The site on the bacterial protein RlpA, a probable endolytic peptidoglycan transglycosylase, posed a problem of mixed chemistry. Aromatic and aliphatic side chains lay among acids and bases, largely on loops, so a binder had to cover greasy surface while accommodating nearby charges.

Target sequence: MPQNQSAQQGASTKPEQPGTVLRGKASYYGDEFHGRKTANGEIYDRSKISAAHKTLPFGTIVRVRNLNNNKEIIVRINDRGPFVAGRVIDLSYAAARELDMLRDGVVDVEVTVLE

Starting nanobody: QVQLVESGGGLVQAGGSLRLSCAVSGRISSNYALGWFRQAPGKEREFVATINASNGDILYADSVKGRFTISRDTAKNMVFLQMNSLKIEDTALYYCAVLVYLRSGGGSLKPIEQYWGQGTQVTVSS

Modelled complex:
């Protein structure tokens, strides 16, 4: 049975408390995903700030800090994944551009749950 | 066409064990991972475990780490989930999945295609 239930709650796991800090690698969506539906039913738009996480509830607001340059951005979780060891978050193209990580592709990040 | 058939679910007492199996048929010509997801009534389907078919890397959800073990039998094209120390909150419909990847210019490992079984019910009683 496909997981796509647009009316479902964004949390099937316990939400993290504000202030929780997660670390790992981040990357960003390739252009082939533009216009596709995200896991919460929204349409991925490469020009908008958004992100994917394995378990944080949809709608969670996090701060992502690129540990290479200390740039930060605030993003909202609207998608699921990455389901790969060592990866903590996938960013929209726009979010990755703001973090100055497009050339690097994959960077170490710190993710702080804000709300 | 890729097809997945789960089995091994059932009723088990808290603290007990179950082993889920998933038979995978059909041809997958790209990089892919095999995984288990679960869905309790009224909740979003949640990630449980994945194993990368190319390099064997394994990832678990924090809620099951140390209690569940994913494994595969490549010759029989099967994936397994050994579930030990089961808790009432593990009660869910468990789905086997194939996550198909292509390499992305952004470094993302977001799957381009996902194939799902119909699920096998696991019910944990006190």
């Amino acid at each position: 049975m496909p997981q796509n239930q647009s009316a479902q709650q964004g949390a099937s796991t316990k939400p993290e408390q504000p202030g929780t800090v997660l670390r790992g690698k981040a990357s960003y969506y390739g252009d082939e995903f533009h216009g596709r539906k995200t896991a919460n039913g929204e349409i991925y738009d490469r020009s908008k700030i958004s992100a994917a996480h394995k378990t944080l509830p949809f709608g969670t607001i996090v701060r992502v800090r690129n540990l290479n340059n200390n740039k930060e951005i605030i993003v909202r979780i609207n998608d699921r994944g990455p389901f790969v060891a060592g990866r903590v978050i996938d960013l929209s193209y726009a979010a990755a551009r703001e973090l100055d990580m497009l050339r690097d592709g994959v960077v170490d990040v710190e993710v702080t749950v804000l709300e | 066409q890729v097809q997945l058939v789960e089995s091994g679910g059932g009723l088990v007492q808290a603290g007990g064990s179950l082993r889920l199996s998933c038979a995978v048929s059909g041809r997958i010509s790209s990089n892919y991972a095999l995984g288990w997801f679960r869905q309790a009534p009224g909740k979003e389907r949640e990630f449980v475990a994945t194993i990368n078919a190319s390099n064997g890397d394994i990832l678990y959800a924090d809620s099951v780490k140390g209690r569940f073990t994913i494994s595969r039998d490549t010759a029989k094209n099967m994936v397994f989930l050994q579930m030990n120390s089961l808790k009432i909150e593990d009660t869910a419909l468990y789905y086997c999945a194939v996550l198909v990847y292509l390499r992305s210019g952004g470094g993302s490992l977001k799957p381009i295609e996902q194939y799902w079984g119909q699920g096998t019910q696991v019910t944990v009683s006190s």

Every structure here was a computed model, and every binding outcome a prediction rather than a measurement. Numbering runs sequentially along each chain, not by an antibody scheme.

## Design 1: L109→G

In the binder's third complementarity-determining loop (CDR3), L109 rested against target V84 and R87. L109→G was annotated as probably a better binder than the start and became the current lead. G109 made a backbone hydrogen bond to target D90, while binder T50 lost its bond to the backbone of target F83. Removing the side chain may have let the loop settle against D90.

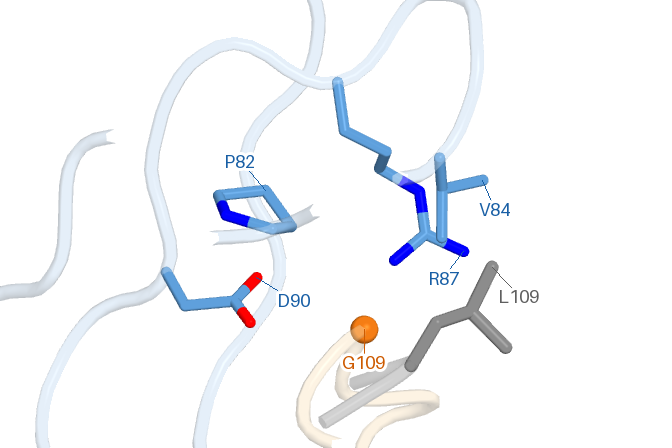
L109→G, with the old side chain in gray, the new residue in orange, and target P82, V84, R87 and D90 in blue. Each close-up shows one of several predicted models, with close polar atoms joined by dashes; some don't hold up in repeat predictions, and the text doesn't count them.

## Design 2: S108→L

S108 in CDR3 lay against target Y29 and hydrogen-bonded to D90. Predicted affinity for S108→L was severely compromised, and serine stayed. The complex could not be modeled with confidence. Leucine lacks the hydroxyl and was probably too large for this polar spot.

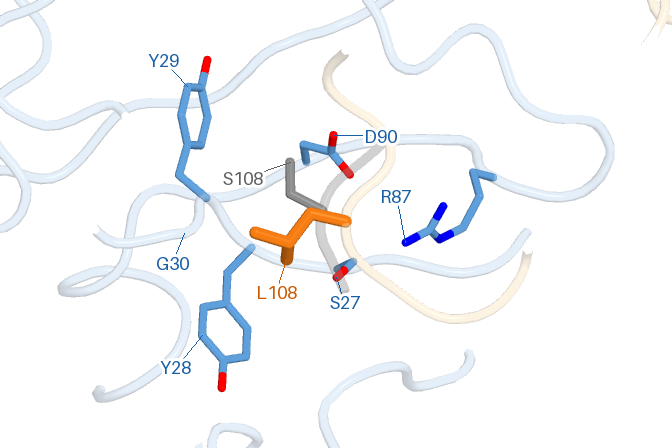
S108→L near target Y29, R87 and D90.

## Design 3: G106→L

G106 in CDR3 only grazed target V106. Built into the current lead, G106→L roughly preserved predicted binding and was not kept. Leucine reached target V84, but binder G109 lost its bond to target D90, so gain and loss may have cancelled.

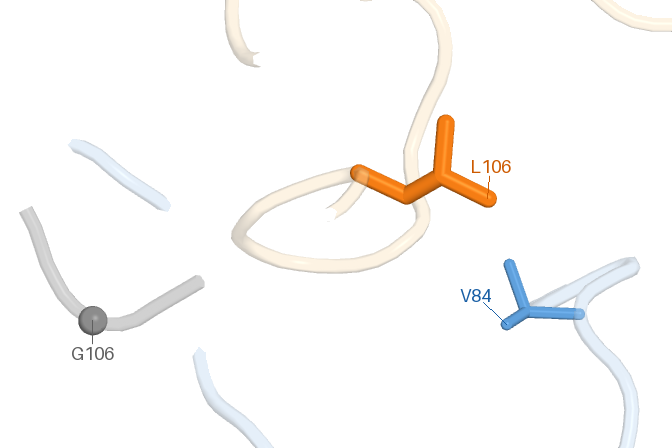
G106→L near target V84, with the old binder laid onto the new pose.

## Design 4: K110→Y

K110 in CDR3 lay along target Y29 and F33 and formed a salt bridge with D79. The K110→Y binder was predicted to underperform the current lead by a wide margin and was dropped. No reliable pose emerged. A rigid ring plausibly could not fit where a slender, flexible chain had.

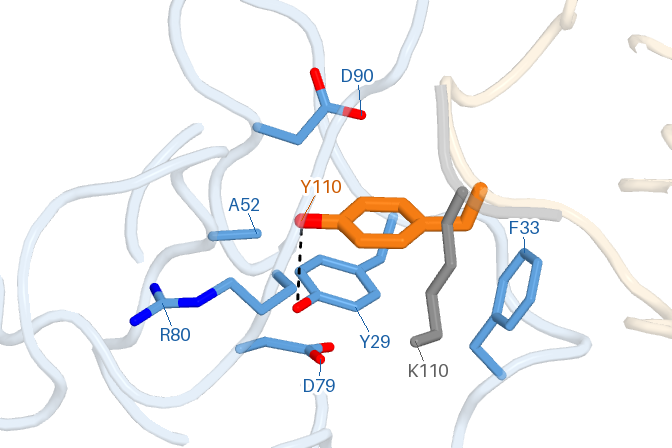
K110→Y among target Y29, F33, D79 and D90.

## Design 5: D57→L

D57 in CDR2 made only glancing contact with target A85. After D57→L, the binder was expected to bind far more loosely, so aspartate remained. There was no dependable model of the complex, and the faint original contact did not explain so large a loss.

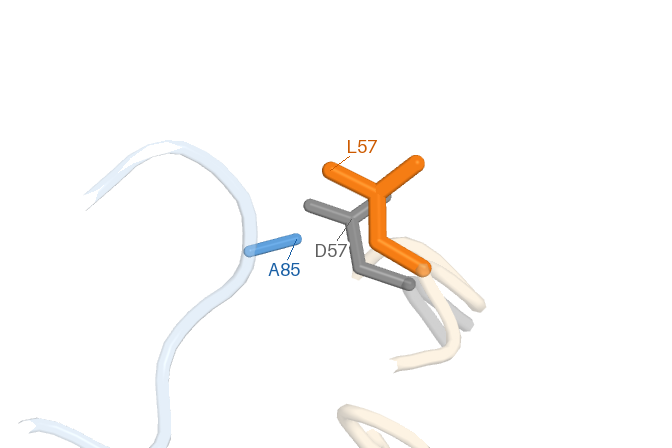
D57→L beside target A85.

## Design 6: L59→Y

L59 in CDR2 sat against target K54, F83 and V84. The L59→Y variant was computed to bind much less strongly than the current lead and was discarded. Its placement on the target was uncertain. Tyrosine may have been too bulky for the space beside these residues.

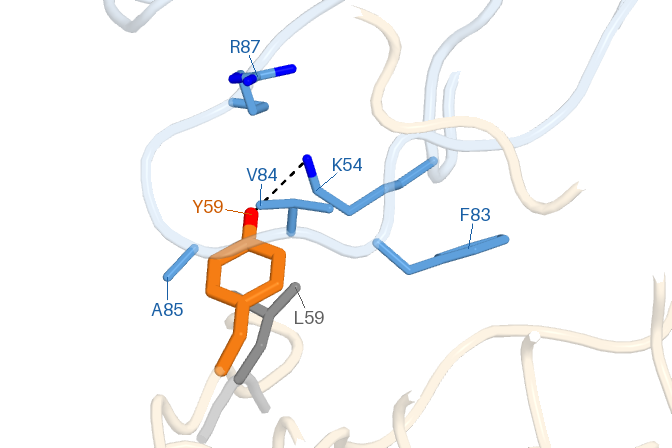
L59→Y near target K54, F83 and V84.

## Design 7: L99→G

L99 in CDR3 touched target F83, as did binder framework residues F37 and F47. L99→G was marked in the prediction as probably a far worse binder, and leucine was retained. No convincing pose resulted. Glycine likely removed part of the hydrophobic cradle around F83 and may have loosened the base of the loop.

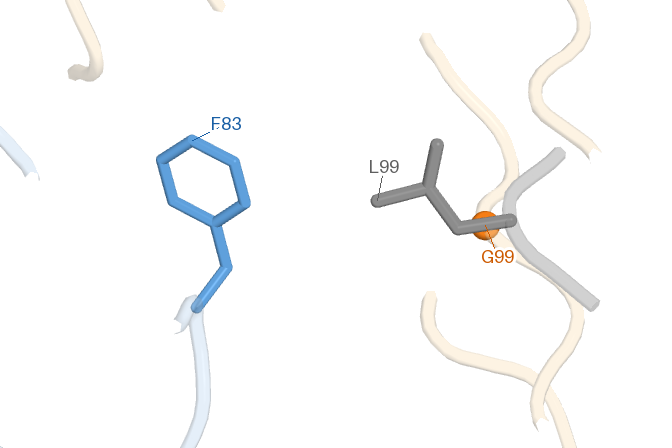
L99→G beside target F83.

## Design 8: G106→H

Binder G106, which brushed target V106, was next replaced by histidine. Predicted affinity was essentially unaltered, and glycine stayed. The pose shifted, with histidine only skimming target S27, Y28, G105 and V106. The position seemed to accept a larger residue without profiting from it.

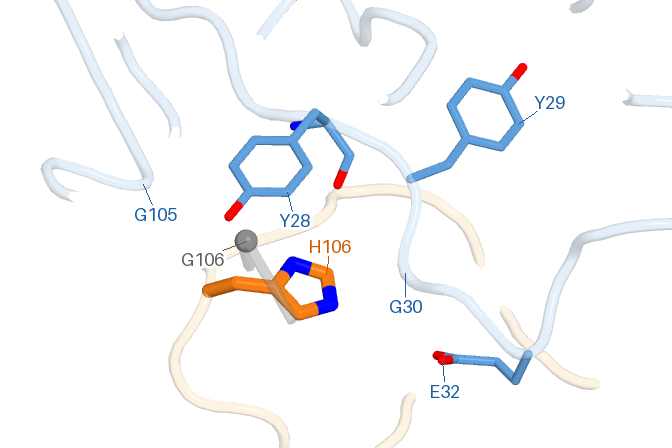
G106→H near target Y28, Y29, G30, E32 and G105.

## Design 9: G109→I

Binder G109 held target D90 through a backbone hydrogen bond. Introduced into the current lead, G109→I weakened modeled binding and was set aside. Isoleucine contacted target V84 and binder T50 regained its bond to target F83, but the bond from position 109 to D90 disappeared. This near reversal of design 1 suggested that the backbone contact was worth more than the packing.

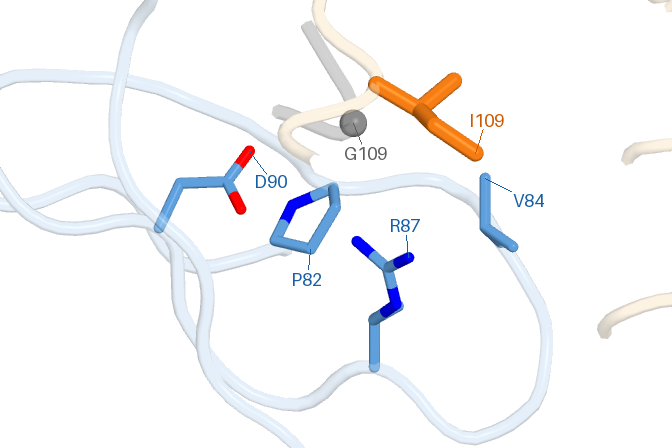
G109→I among target P82, V84, R87 and D90.

## Design 10: P111→Y

P111 in CDR3 scarcely reached target F33. With P111→Y, the binder was predicted to fall far short of the current lead, so proline was kept. No trustworthy complex was obtained. Proline restricts the backbone and may have positioned its neighbors, binder K110 and I112, although crowding by tyrosine was also possible.

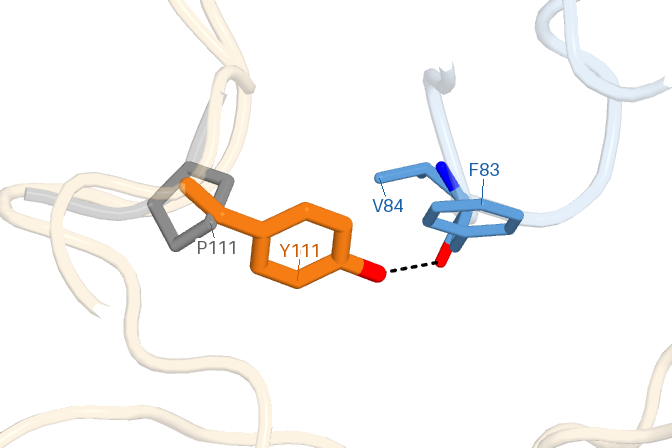
P111→Y near target F83 and V84.

## Design 11: S108→A

Binder S108 touched target Y29 and hydrogen-bonded to D90. After S108→A, the binder was expected to bind more loosely, and the mutation was dropped. Alanine kept the Y29 contact but lost the bond. Because it adds no bulk, the result pointed to the value of the hydroxyl itself.

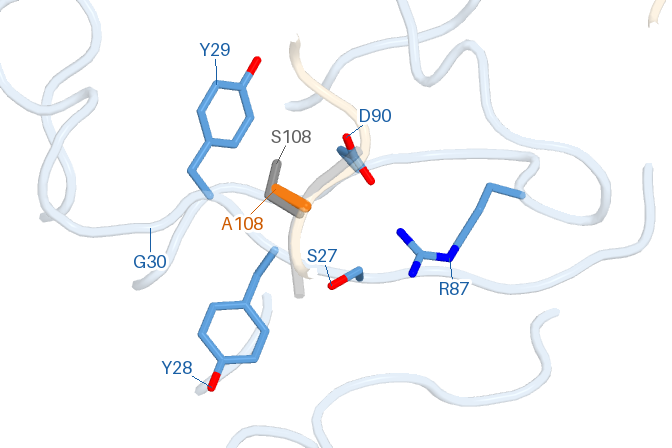
S108→A near target S27, Y29 and D90.

## Design 12: L102→W

L102 in CDR3 lightly touched target E32. The L102→W variant was predicted to bind less strongly than the current lead and was not carried forward. Tryptophan made the same marginal contact, so the contacts left the loss unexplained.

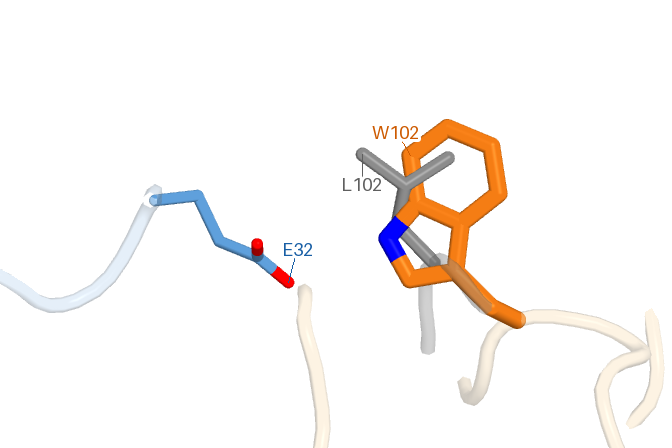
L102→W beside target E32.

## Design 13: G105→V

Binder G105 in CDR3 had no consistent partner on the target. G105→V was annotated as probably neutral for predicted binding, and the current lead stood. Valine gained a backbone hydrogen bond to target R87, which apparently brought little net benefit.

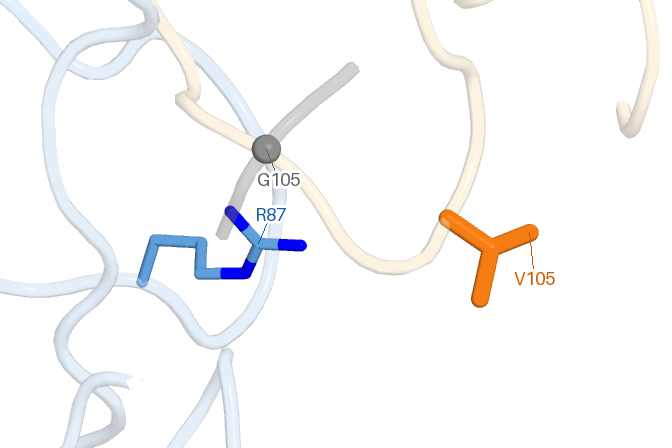
G105→V near target R87, with the old binder superimposed on the new pose.

## Design 14: G109→Q

Glutamine replaced binder G109, whose backbone bonded to target D90. Predicted affinity was compromised, and glycine again remained. Glutamine leaned on target V84 and R87, and the bond from binder T50 to target F83 returned, but the D90 bond was lost. Leucine, isoleucine and glutamine had all trailed glycine, suggesting that size or backbone freedom mattered more here than polarity.

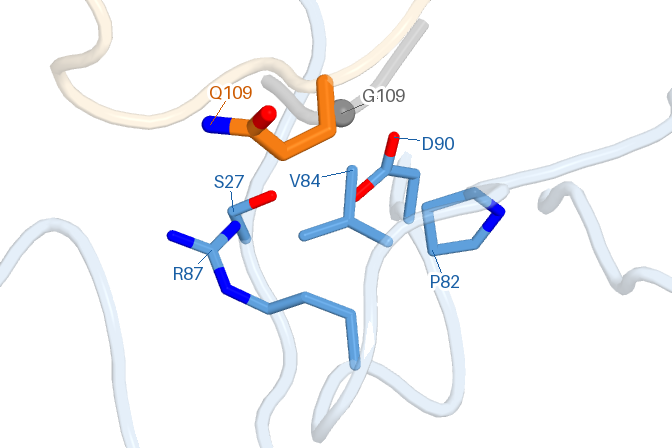
G109→Q among target V84, R87 and D90.

## Design 15: K110→M

Binder K110 paired its charge with target D79 and laid its chain against Y29 and F33. Engineered into the current lead, K110→M tightened predicted binding and was carried forward with G109. The pose shifted, and methionine gave up the salt bridge, kept both aromatic contacts and added target A52, G81 and D90. A flexible, uncharged chain probably filled this space without the cost of stripping water from lysine's charge.

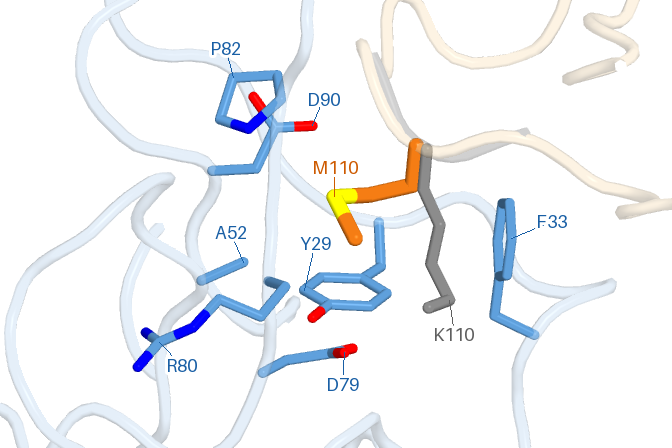
K110→M among target Y29, F33, A52, D79 and D90.

## Design 16: L59→E

Binder L59 still rested on target K54, F83 and V84. The L59→E binder was predicted to outperform the current lead and replaced it. Glutamate formed a salt bridge with target K54 and lay against V84 and A85. Elsewhere, binder T50 recovered its bond to the target F83 backbone, binder Y101 met target V84, and binder I112 met target E32. Charge pairing was the likely benefit, though these other contacts may have contributed.

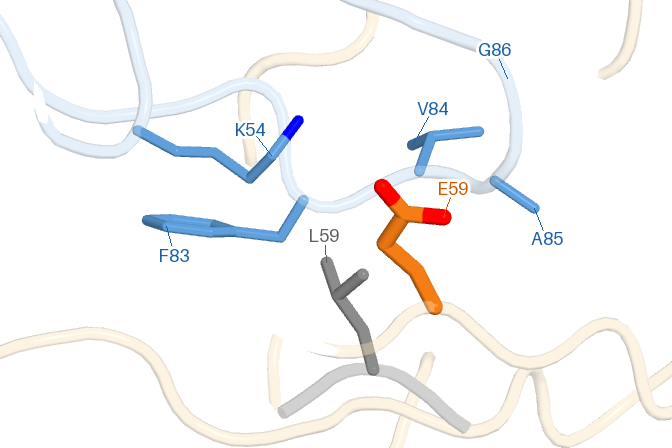
L59→E near target K54, F83, V84 and A85.

## The resulting nanobody

The best design overall carried L59→E/L109→G/K110→M. It was predicted to bind far better than the start, with moderate confidence in the modeled interface.

Final sequence: QVQLVESGGGLVQAGGSLRLSCAVSGRISSNYALGWFRQAPGKEREFVATINASNGDIEYADSVKGRFTISRDTAKNMVFLQMNSLKIEDTALYYCAVLVYLRSGGGSGMPIEQYWGQGTQVTVSS

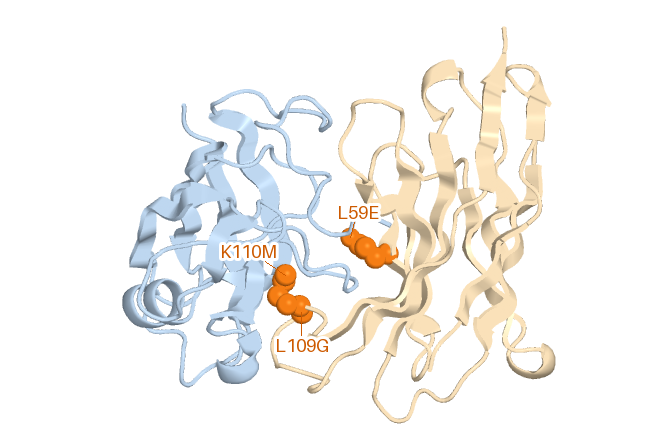
The final complex, with the target in pale blue, the binder in pale orange and the side chains changed by L59→E/L109→G/K110→M as orange spheres.

The predictions favored a binder that covered two aromatic patches and satisfied the polar groups beside them. Around target F83, this meant hydrophobic binder residues F37, F47 and L99, plus a hydrogen bond from T50. At target Y29 and F33, it meant a flexible, nonpolar methionine at binder position 110, with I112 covering target F33 and R36. Target D90 was best served by a small hydroxyl side chain at binder position 108 and glycine at 109, next to the backbone bonds from binder G107 to target S27 and R87. Acidic binder residues E44 and E59 paired with target R80 and K54, respectively.

The predictions disfavored the large aromatic replacements tried at binder positions 59, 102, 110 and 111, a bulky side chain at 109, and loss of the S108 hydroxyl or the L99 side chain. They also favored keeping binder D57 and P111 despite their sparse contacts, while larger residues at 105 and 106 offered no clear gain.